Student: One tyrosine on a helix of the target, an ArsR family transcriptional regulator from Halobacteriales, is surrounded by loops from both chains of an antibody Fv.

The target sequence is: MCCCTEQTYRDWESQLDDLTPSAKFVYTVLEYEGPLTQKTLAEETRLSQRSVRSALSDLTEAGLVEERIYPADARQRLYALDTE

The starting Fv is: VH: EVQLQQSGAELVKPGASVKLSCTASGFTFTSSNMHWVKQRPEQGLEWIGRILRDTGFTRYDPKFQGKATITADTSSNSAYLQVSSLTSEDTAVYYCARFVIILFALLYWGQGTSVTVSS VL: DIQMTQTTSSLSASLGDRVTISCRASQDISDRLNWYQQKPDGTVKLLIYYADKLQSGVPSRFSGSGSGTDYSLTISNLEQEDVATYFCQQSYSKLLTFGGGTKLEIK

Computed backbone of the complex, before any changes:
């Protein structure tokens, strides 16, 4: 099962077209429920930690996601869409 | 097996506040994806709001802003709904439910807590 | 916000019938439409998600269809246990909303 049926106007998704399905899904989850830690992203998406880490790296490199300090546990980071 | 256990029925006076609880069990669960839903007698379901796991950020339907307060306690694997300044319009059954993002749906539901506001 | 309308508030049918419950959204919700069953004792469970996906453990006589703004729940071969109120709900918006419900009774 996959929720990645986002209907799109091409203008907004041209940045996303080059991303893997996992990265697109992580982006969608962050838009809907963000900010989130990598641990929570893996739990919620049921992707492996490695896949989430790779997706976040791709999204950050693309300028779509930013990393923030997680106050509750400084050893973790929160990830949010870069418009926040 | 995931289960959501809600606190028992409440009979309360107008003007008071009530705090309802919802405790998750069945595996390690956080309360941050917990949603609350209201149903007045012989009425439909109304979404109240939800709390997010990692930040504790809440979102409410505008109708409940200032009326309802959702909190969570990860150490007890519980979420709470406080309803303030009770009136007869607050007499309802209140459900907690867990949103599951891969379904974009409220998959697990508690049994509901009945709140009766009486003079 | 996104308004969800179920124009039929109650419905009476016979055992074995095929019934269809309609739901309309005030805007395109891109198939992020769920159906819930609430039994008379208050128990609520998810039946259908993503407009047409059957949740695990739900009998195959339940099905969902539709797209855009118009969605339907169909119950084939109606059984006594199907006496319930059925709610649609959209999750396209972060502000979730339910339809008003359709109460199904067996005559």
């Amino acid at each position: 099962m996959c929720c990645c049926t986002e209907q799109t106007y091409r203008d907004w998704e041209s940045q996303l077209d080059d991303l893997t399905p996992s990265a697109k899904f992580v982006y969608t989850v962050l838009e809907y429920e963000g900010p989130l830690t990598q641990k929570t992203l893996a739990e919620e998406t049921r992707l492996s930690q490695r896949s989430v880490r790779s997706a976040l790296s791709d999204l950050t490199e693309a300028g779509l996601v930013e990393e923030r300090i997680y106050p509750a546990d400084a050893r973790q980071r929160l990830y949010a869409l870069d418009t926040e | 097996e995931v289960q959501l256990q809600q606190s028992g029925a409440e009979l309360v006076k107008p003007g008071a506040s009530v705090k309802l609880s919802c405790t998750a069990s069945g595996f390690t669960f956080t309360s941050s994806n917990m949603h609350w839903v209201k149903q007045r007698p012989e009425q439909g379901l109304e979404w109240i709001g939800r709390i997010l796991r990692d930040t504790g950020f809440t979102r409410y339907d505008p109708k409940f802003q200032g009326k309802a307060t959702i909190t969570a306690d990860t150490s007890s694997n519980s979420a709470y709904l406080q309803v303030s300044s009770l009136t007869s319009e607050d007499t309802a059954v209140y459900y907690c439910a867990r949103f599951v993002i891969i379904l974009f749906a409220l998959l697990y539901w508690g049994q509901g807590t009945s709140v009766t506001v009486s003079s | 916000d996104i308004q969800m309308t179920q124009t039929t508030s109650s419905l009476s049918a016979s055992l074995g019938d095929r019934v269809t419950i309609s739901c309309r959204a005030s805007q395109d919700i891109s198939d992020r439409l769920n159906w819930y069953q609430q039994k008379p004792d208050g128990t609520v469970k998810l039946l259908i998600y993503y407009a047409d996906k059957l949740q695990s453990g739900v009998p195959s006589r339940f099905s969902g269809s539709g797209s855009g703004t118009d969605y339907s729940l169909t119950i084939s071969n109606l059984e006594q246990e199907d006496v319930a109120t059925y709610f649609c709900q959209q999750s396209y918006s972060k502000l979730l909303t339910f339809g008003g419900g359709t109460k199904l009774e067996i005559k």

What does that tyrosine touch?

Tutor: With each chain numbered sequentially, it is target Tyr32. Heavy Phe99, Ile101 and Phe104 and light Lys94 lie against it, and the backbones of light Ser91 and Ser93 hydrogen-bond to it. All structures and binding effects here are computed, not measured, and may be mistaken. Each variant is compared with the reference, the best design so far.

Student: What happens with heavy Leu52Val/Phe57Asn/Phe104Leu and light Ser91Leu?

Tutor: Heavy Leu52 rests on target Glu33, heavy Phe57 grazes target Pro35, and the other two meet target Tyr32. The variant comes out behind in the prediction. The new residues keep those partners, but light Ser93 and Lys94 lose their contacts. That may be the cost, though no single replacement can be blamed.

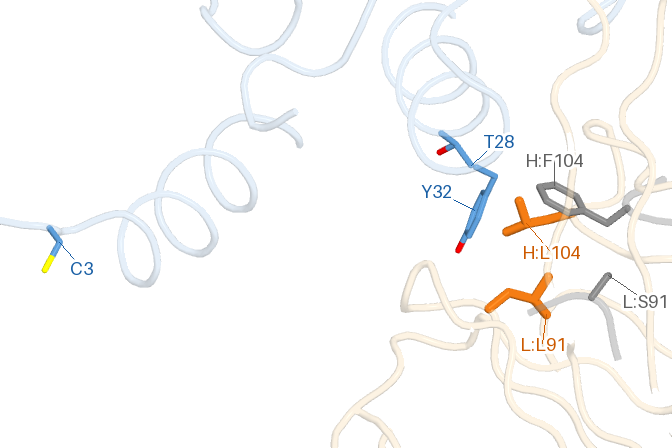
Heavy Phe104Leu and light Ser91Leu near target Thr28 and Tyr32, with old side chains gray, new ones orange and target residues blue. These views use one predicted model apiece and draw its polar contacts as dashes; some don't hold up in repeat predictions, and the text doesn't count them.

Student: And light Ser91Phe alone?

Tutor: The serine's backbone bonds to target Tyr32. Predicted affinity falls. The phenylalanine leans on the tyrosine, but that bond disappears, as do the hydrogen bonds from light Ser93 and Lys94. A bulky ring probably disturbs how this loop sits.

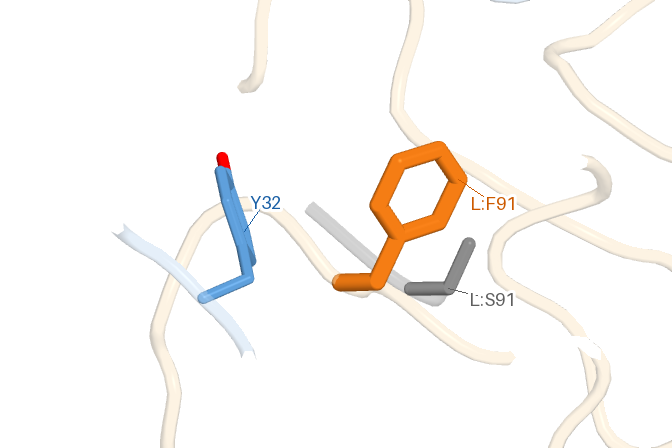
Light Ser91Phe beside target Tyr32.

Student: What about light Lys94Ile?

Tutor: The lysine lies along target Tyr32 and hydrogen-bonds to the backbone of target Glu31. This is a predicted loss, with no reliable placement of the antibody. A short, branched hydrocarbon cannot supply the lysine's reach or polar tip, which may explain it.

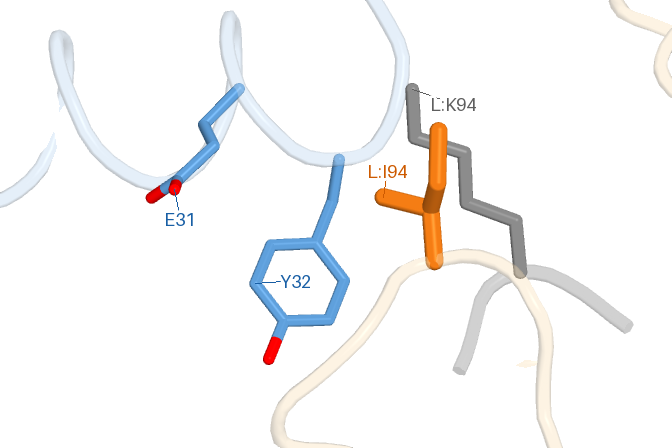
Light Lys94Ile with target Glu31 and Tyr32.

Student: How does heavy Leu103Glu fare?

Tutor: The leucine has no lasting contact with the target. The variant falls behind in the prediction. Glutamate makes none either, so contacts do not explain it; perhaps a charge unsettles this largely hydrophobic CDR-H3 loop.

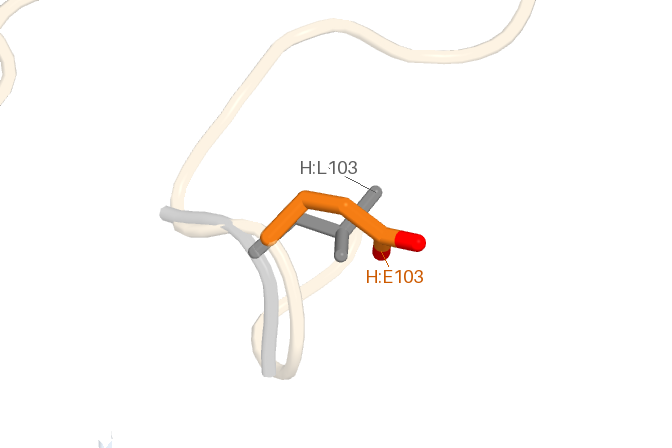
Heavy Leu103Glu, with the old binder laid onto the new pose and no target residue near enough to draw.

Student: Next door, what does heavy Phe104Val do?

Tutor: The ring of heavy Phe104 presses against target Tyr32. Predicted affinity falls sharply, and the complex has no dependable arrangement. Valine is hydrophobic too, but is probably too small to cover the tyrosine.

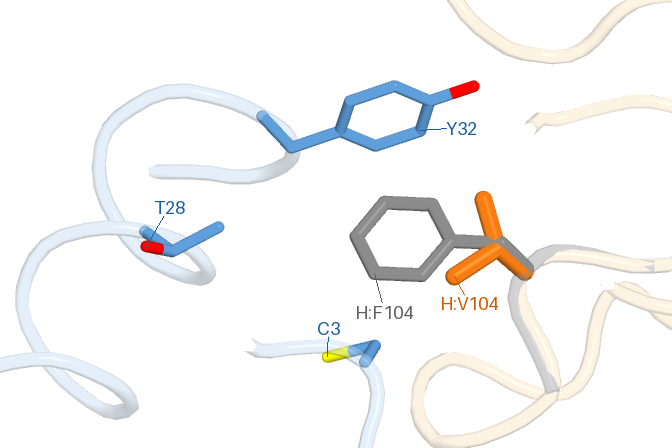
Heavy Phe104Val, laid onto the earlier pose, near target Thr28 and Tyr32.

Student: And heavy Phe104Ile with light Tyr49Ile/Tyr50Asp/Ser91Gln?

Tutor: Heavy Phe104 and light Ser91 meet target Tyr32, while neither light tyrosine holds a steady contact. The result is a large predicted loss, again without a trustworthy pose. Losing the heavy Phe104 ring is a plausible cause, given the valine result, but the other replacements may contribute.

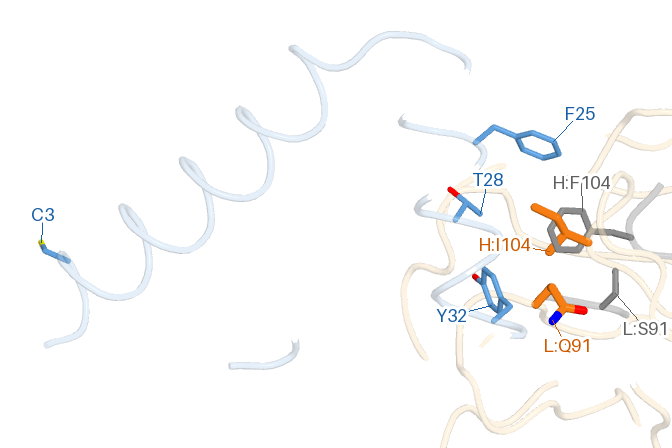
Heavy Phe104Ile and light Ser91Gln near target Phe25, Thr28 and Tyr32.

Student: What comes of heavy Leu52Ile?

Tutor: The leucine sits against target Glu33. This variant comes out ahead in the prediction and becomes the reference. Isoleucine keeps that contact, and heavy Phe29 now meets target Arg46. Moving the branch may let the loops settle more favorably, although the local contacts show no clear cause.

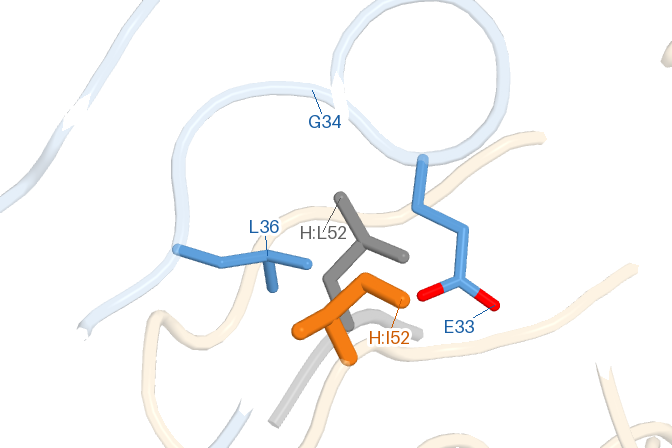
Heavy Leu52Ile beside target Glu33, Gly34 and Leu36.

Student: Then what about heavy Phe29Tyr?

Tutor: The phenylalanine now rests on target Arg46. Predicted affinity is about level, so the reference stays. The tyrosine finds no steady partner, and heavy Asn33 loses a hydrogen bond to target Glu33. Neither contact seems decisive here.

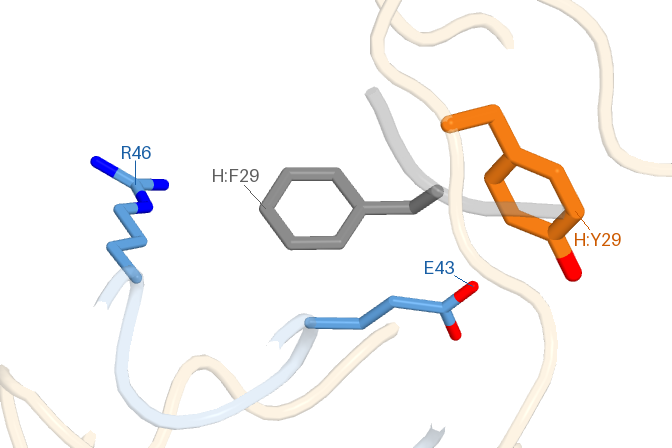
Heavy Phe29Tyr with target Glu43 and Arg46.

Student: And heavy Val100Ala?

Tutor: The valine only brushes target Arg46. The prediction is essentially unchanged, and the replacement is not kept. Alanine has no steady contact, heavy Phe29 leaves the arginine, and heavy Ser31 gains a hydrogen bond to target Glu44. The valine's bulk apparently contributes little.

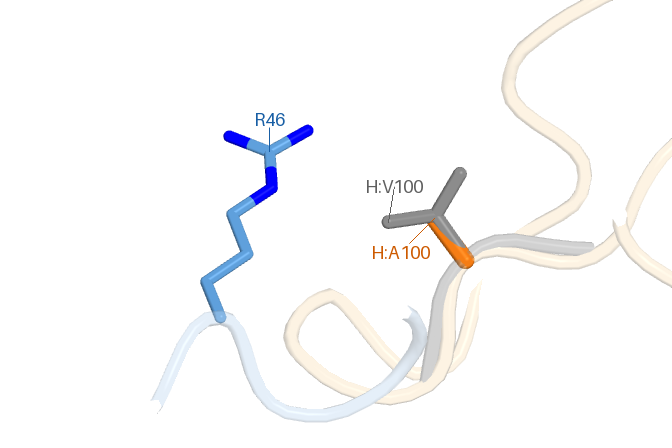
Heavy Val100Ala near target Arg46.

Student: How about light Lys94Tyr?

Tutor: The lysine still touches target Tyr32 and bonds to the backbone of target Glu31. Predicted affinity falls. The new ring keeps the tyrosine contact but lacks the bond, and added contacts from heavy Arg50 and Phe104 evidently do not compensate. Together with the isoleucine result, this suggests the lysine's amino tip matters.

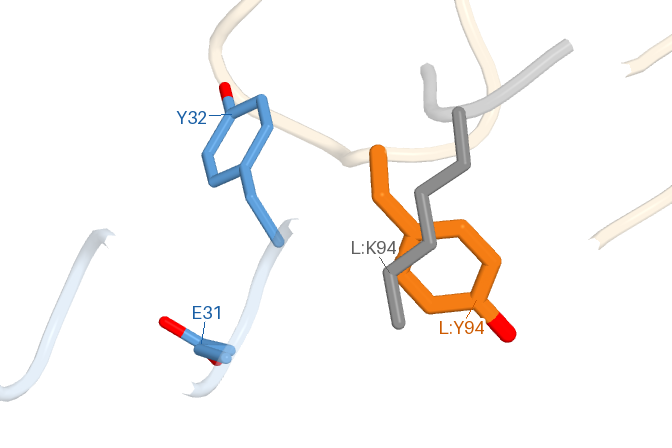
Light Lys94Tyr with target Glu31 and Tyr32.

Student: What happens with heavy Thr28Ala/Ser31Asp/Asn33His/Asp54Asn?

Tutor: In the reference, heavy Thr28 has no steady partner. Heavy Ser31 hydrogen-bonds to target Glu43, heavy Asn33 to target Glu33, and heavy Asp54 to target Thr40 and, through backbone, Tyr70. The variant comes out far behind in the prediction, and its pose is uncertain. Three hydrogen-bonding residues change at once, and the new aspartate may repel target Glu43, but these effects cannot be separated.

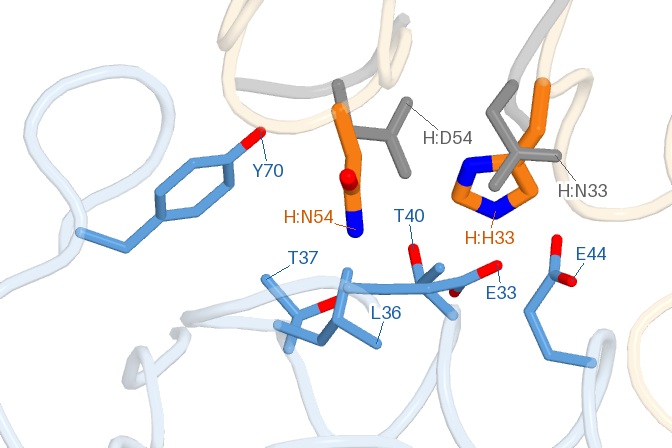
Heavy Asp54Asn and Asn33His, laid onto the earlier pose, near target Glu33, Thr40, Glu44 and Tyr70.

Student: And heavy Phe99Ile?

Tutor: This is the other phenylalanine against target Tyr32. The predicted loss is large, and no convincing complex emerges. As at heavy position 104, a branched side chain seems a poor substitute for a broad, flat ring.

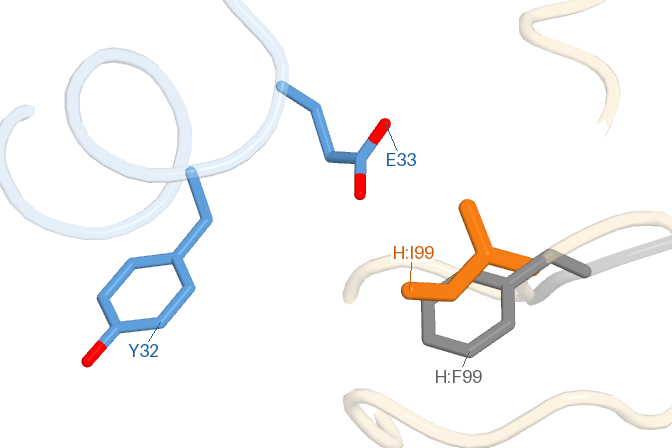
Heavy Phe99Ile beside target Tyr32 and Glu33.

Student: What does heavy Val100Glu do?

Tutor: The valine makes only glancing contact with target Arg46. Predicted affinity rises, and this becomes the reference. Glutamate forms a salt bridge with the arginine. Since alanine changes little, the gain probably comes from placing an opposite charge within reach.

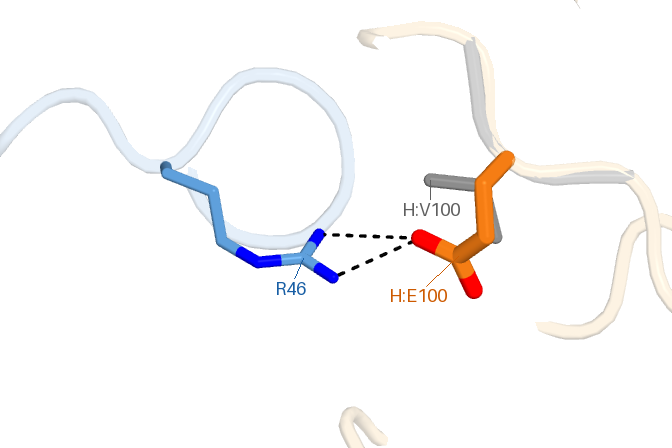
Heavy Val100Glu with target Arg46, the old binder laid onto the new pose.

Student: What about heavy Phe29Tyr/Thr55Ile/Phe57Ser with light Leu33Phe?

Tutor: Heavy Phe29 now just skims target Glu43, heavy Thr55 touches target Leu78, and the other two have no steady contacts. The set brings a predicted gain, and all four enter the reference. Heavy Tyr29 lies against target Arg46 and hydrogen-bonds to it, while heavy Ile55 meets target Leu36 and Tyr70. Heavy Ser57 and light Phe33 stay out of contact.

Nearby, heavy Ile52 reaches target Leu36, heavy Arg50 forms a salt bridge with target Glu33, and heavy Asn33 switches from that glutamate to target Glu44. Better hydrophobic coverage may help, but the credit belongs to the group; heavy Phe29Tyr alone is neutral on an earlier reference.

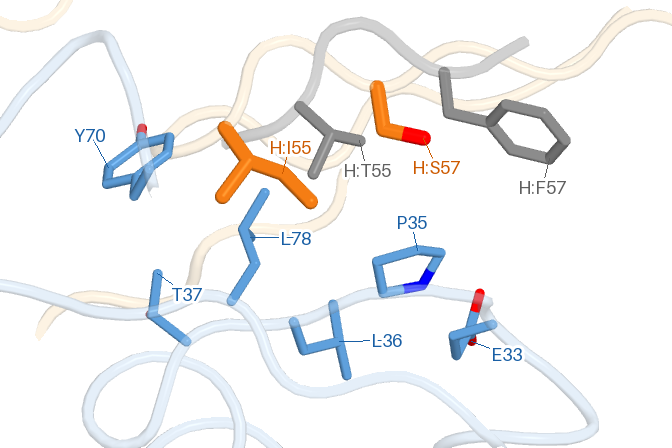
Heavy Thr55Ile and Phe57Ser near target Pro35, Leu36, Tyr70 and Leu78.

Student: And light Lys53Asn?

Tutor: The lysine has no regular partner on the target. Predicted affinity holds about steady, and the reference stands. Asparagine has no partner either, and a new touch between heavy Thr30 and target Glu43 appears to count for little.

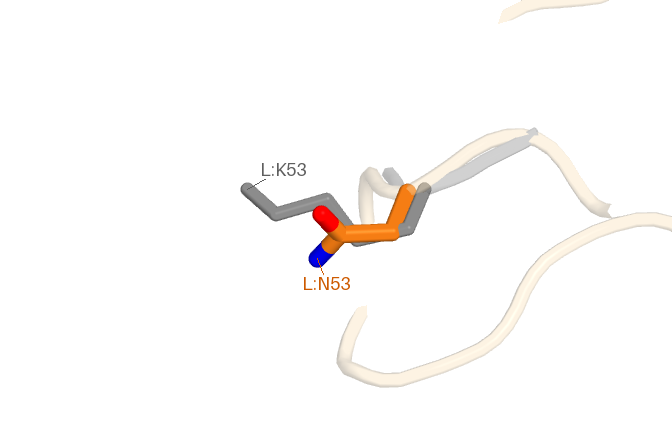
Light Lys53Asn, with no target residue close enough to draw.

Student: How does heavy Ile52Lys fare?

Tutor: The isoleucine contacts target Glu33 and Leu36. The variant comes out behind in the prediction. Lysine keeps the first contact and makes a salt bridge with target Glu44, but leaves Leu36, while heavy Ile55 loses target Leu36 and Tyr70. The charge pair probably fails to repay the disrupted hydrophobic cluster.

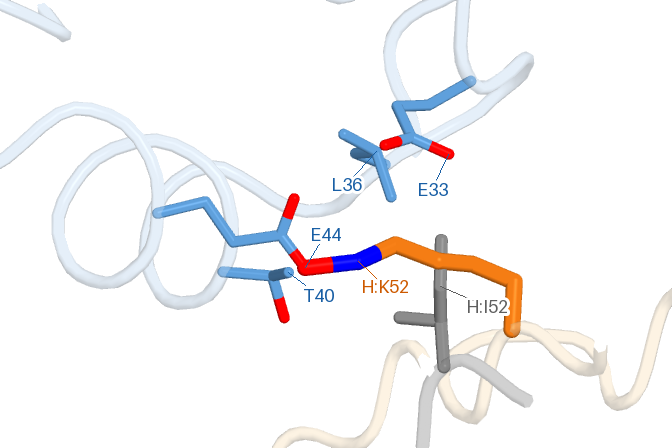
Heavy Ile52Lys among target Glu33, Leu36, Thr40 and Glu44.

Student: Which design is best overall?

Tutor: The one carrying heavy Phe29Tyr/Leu52Ile/Thr55Ile/Phe57Ser/Val100Glu and light Leu33Phe. It comes out far ahead of the start in the prediction, with a confidently modelled interface.

Its sequence is: VH: EVQLQQSGAELVKPGASVKLSCTASGFTYTSSNMHWVKQRPEQGLEWIGRIIRDIGSTRYDPKFQGKATITADTSSNSAYLQVSSLTSEDTAVYYCARFEIILFALLYWGQGTSVTVSS VL: DIQMTQTTSSLSASLGDRVTISCRASQDISDRFNWYQQKPDGTVKLLIYYADKLQSGVPSRFSGSGSGTDYSLTISNLEQEDVATYFCQQSYSKLLTFGGGTKLEIK

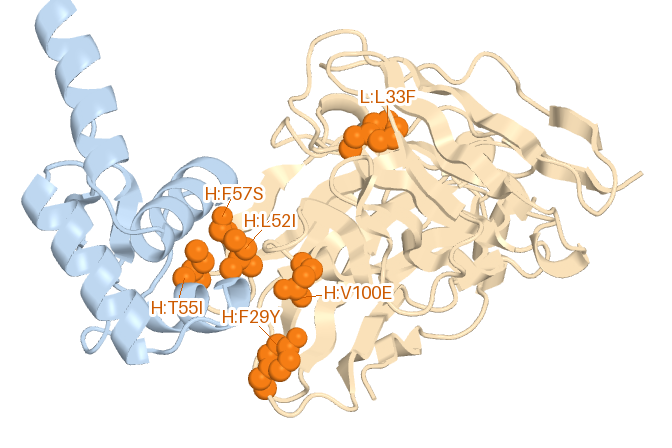
The whole final complex, with the target pale blue, the binder pale orange and side chains that differ from the start as orange spheres.

Student: So what does this target want from a binder?

Tutor: Around target Tyr32, the predictions favor aromatic rings at heavy 99 and 104, a small serine at light 91, and lysine at light 94 to reach the backbone of target Glu31. Target Arg46 suits glutamate at heavy 100, with heavy Tyr29 alongside in the best design. Isoleucines at heavy 52 and 55 cover target Leu36, and those at heavy 101 and 102 meet target Val29 and Phe25, though these last two are never varied. Heavy Arg50 and Arg59 pair with target Glu33, and heavy Asn33 bonds to target Glu44.

The predictions disfavor swapping either ring for a branched side chain, crowding light 91, replacing light Lys94 with isoleucine or tyrosine, and putting glutamate at heavy 103 or lysine at heavy 52. A new salt bridge looks worthwhile where it leaves the hydrophobic contacts intact.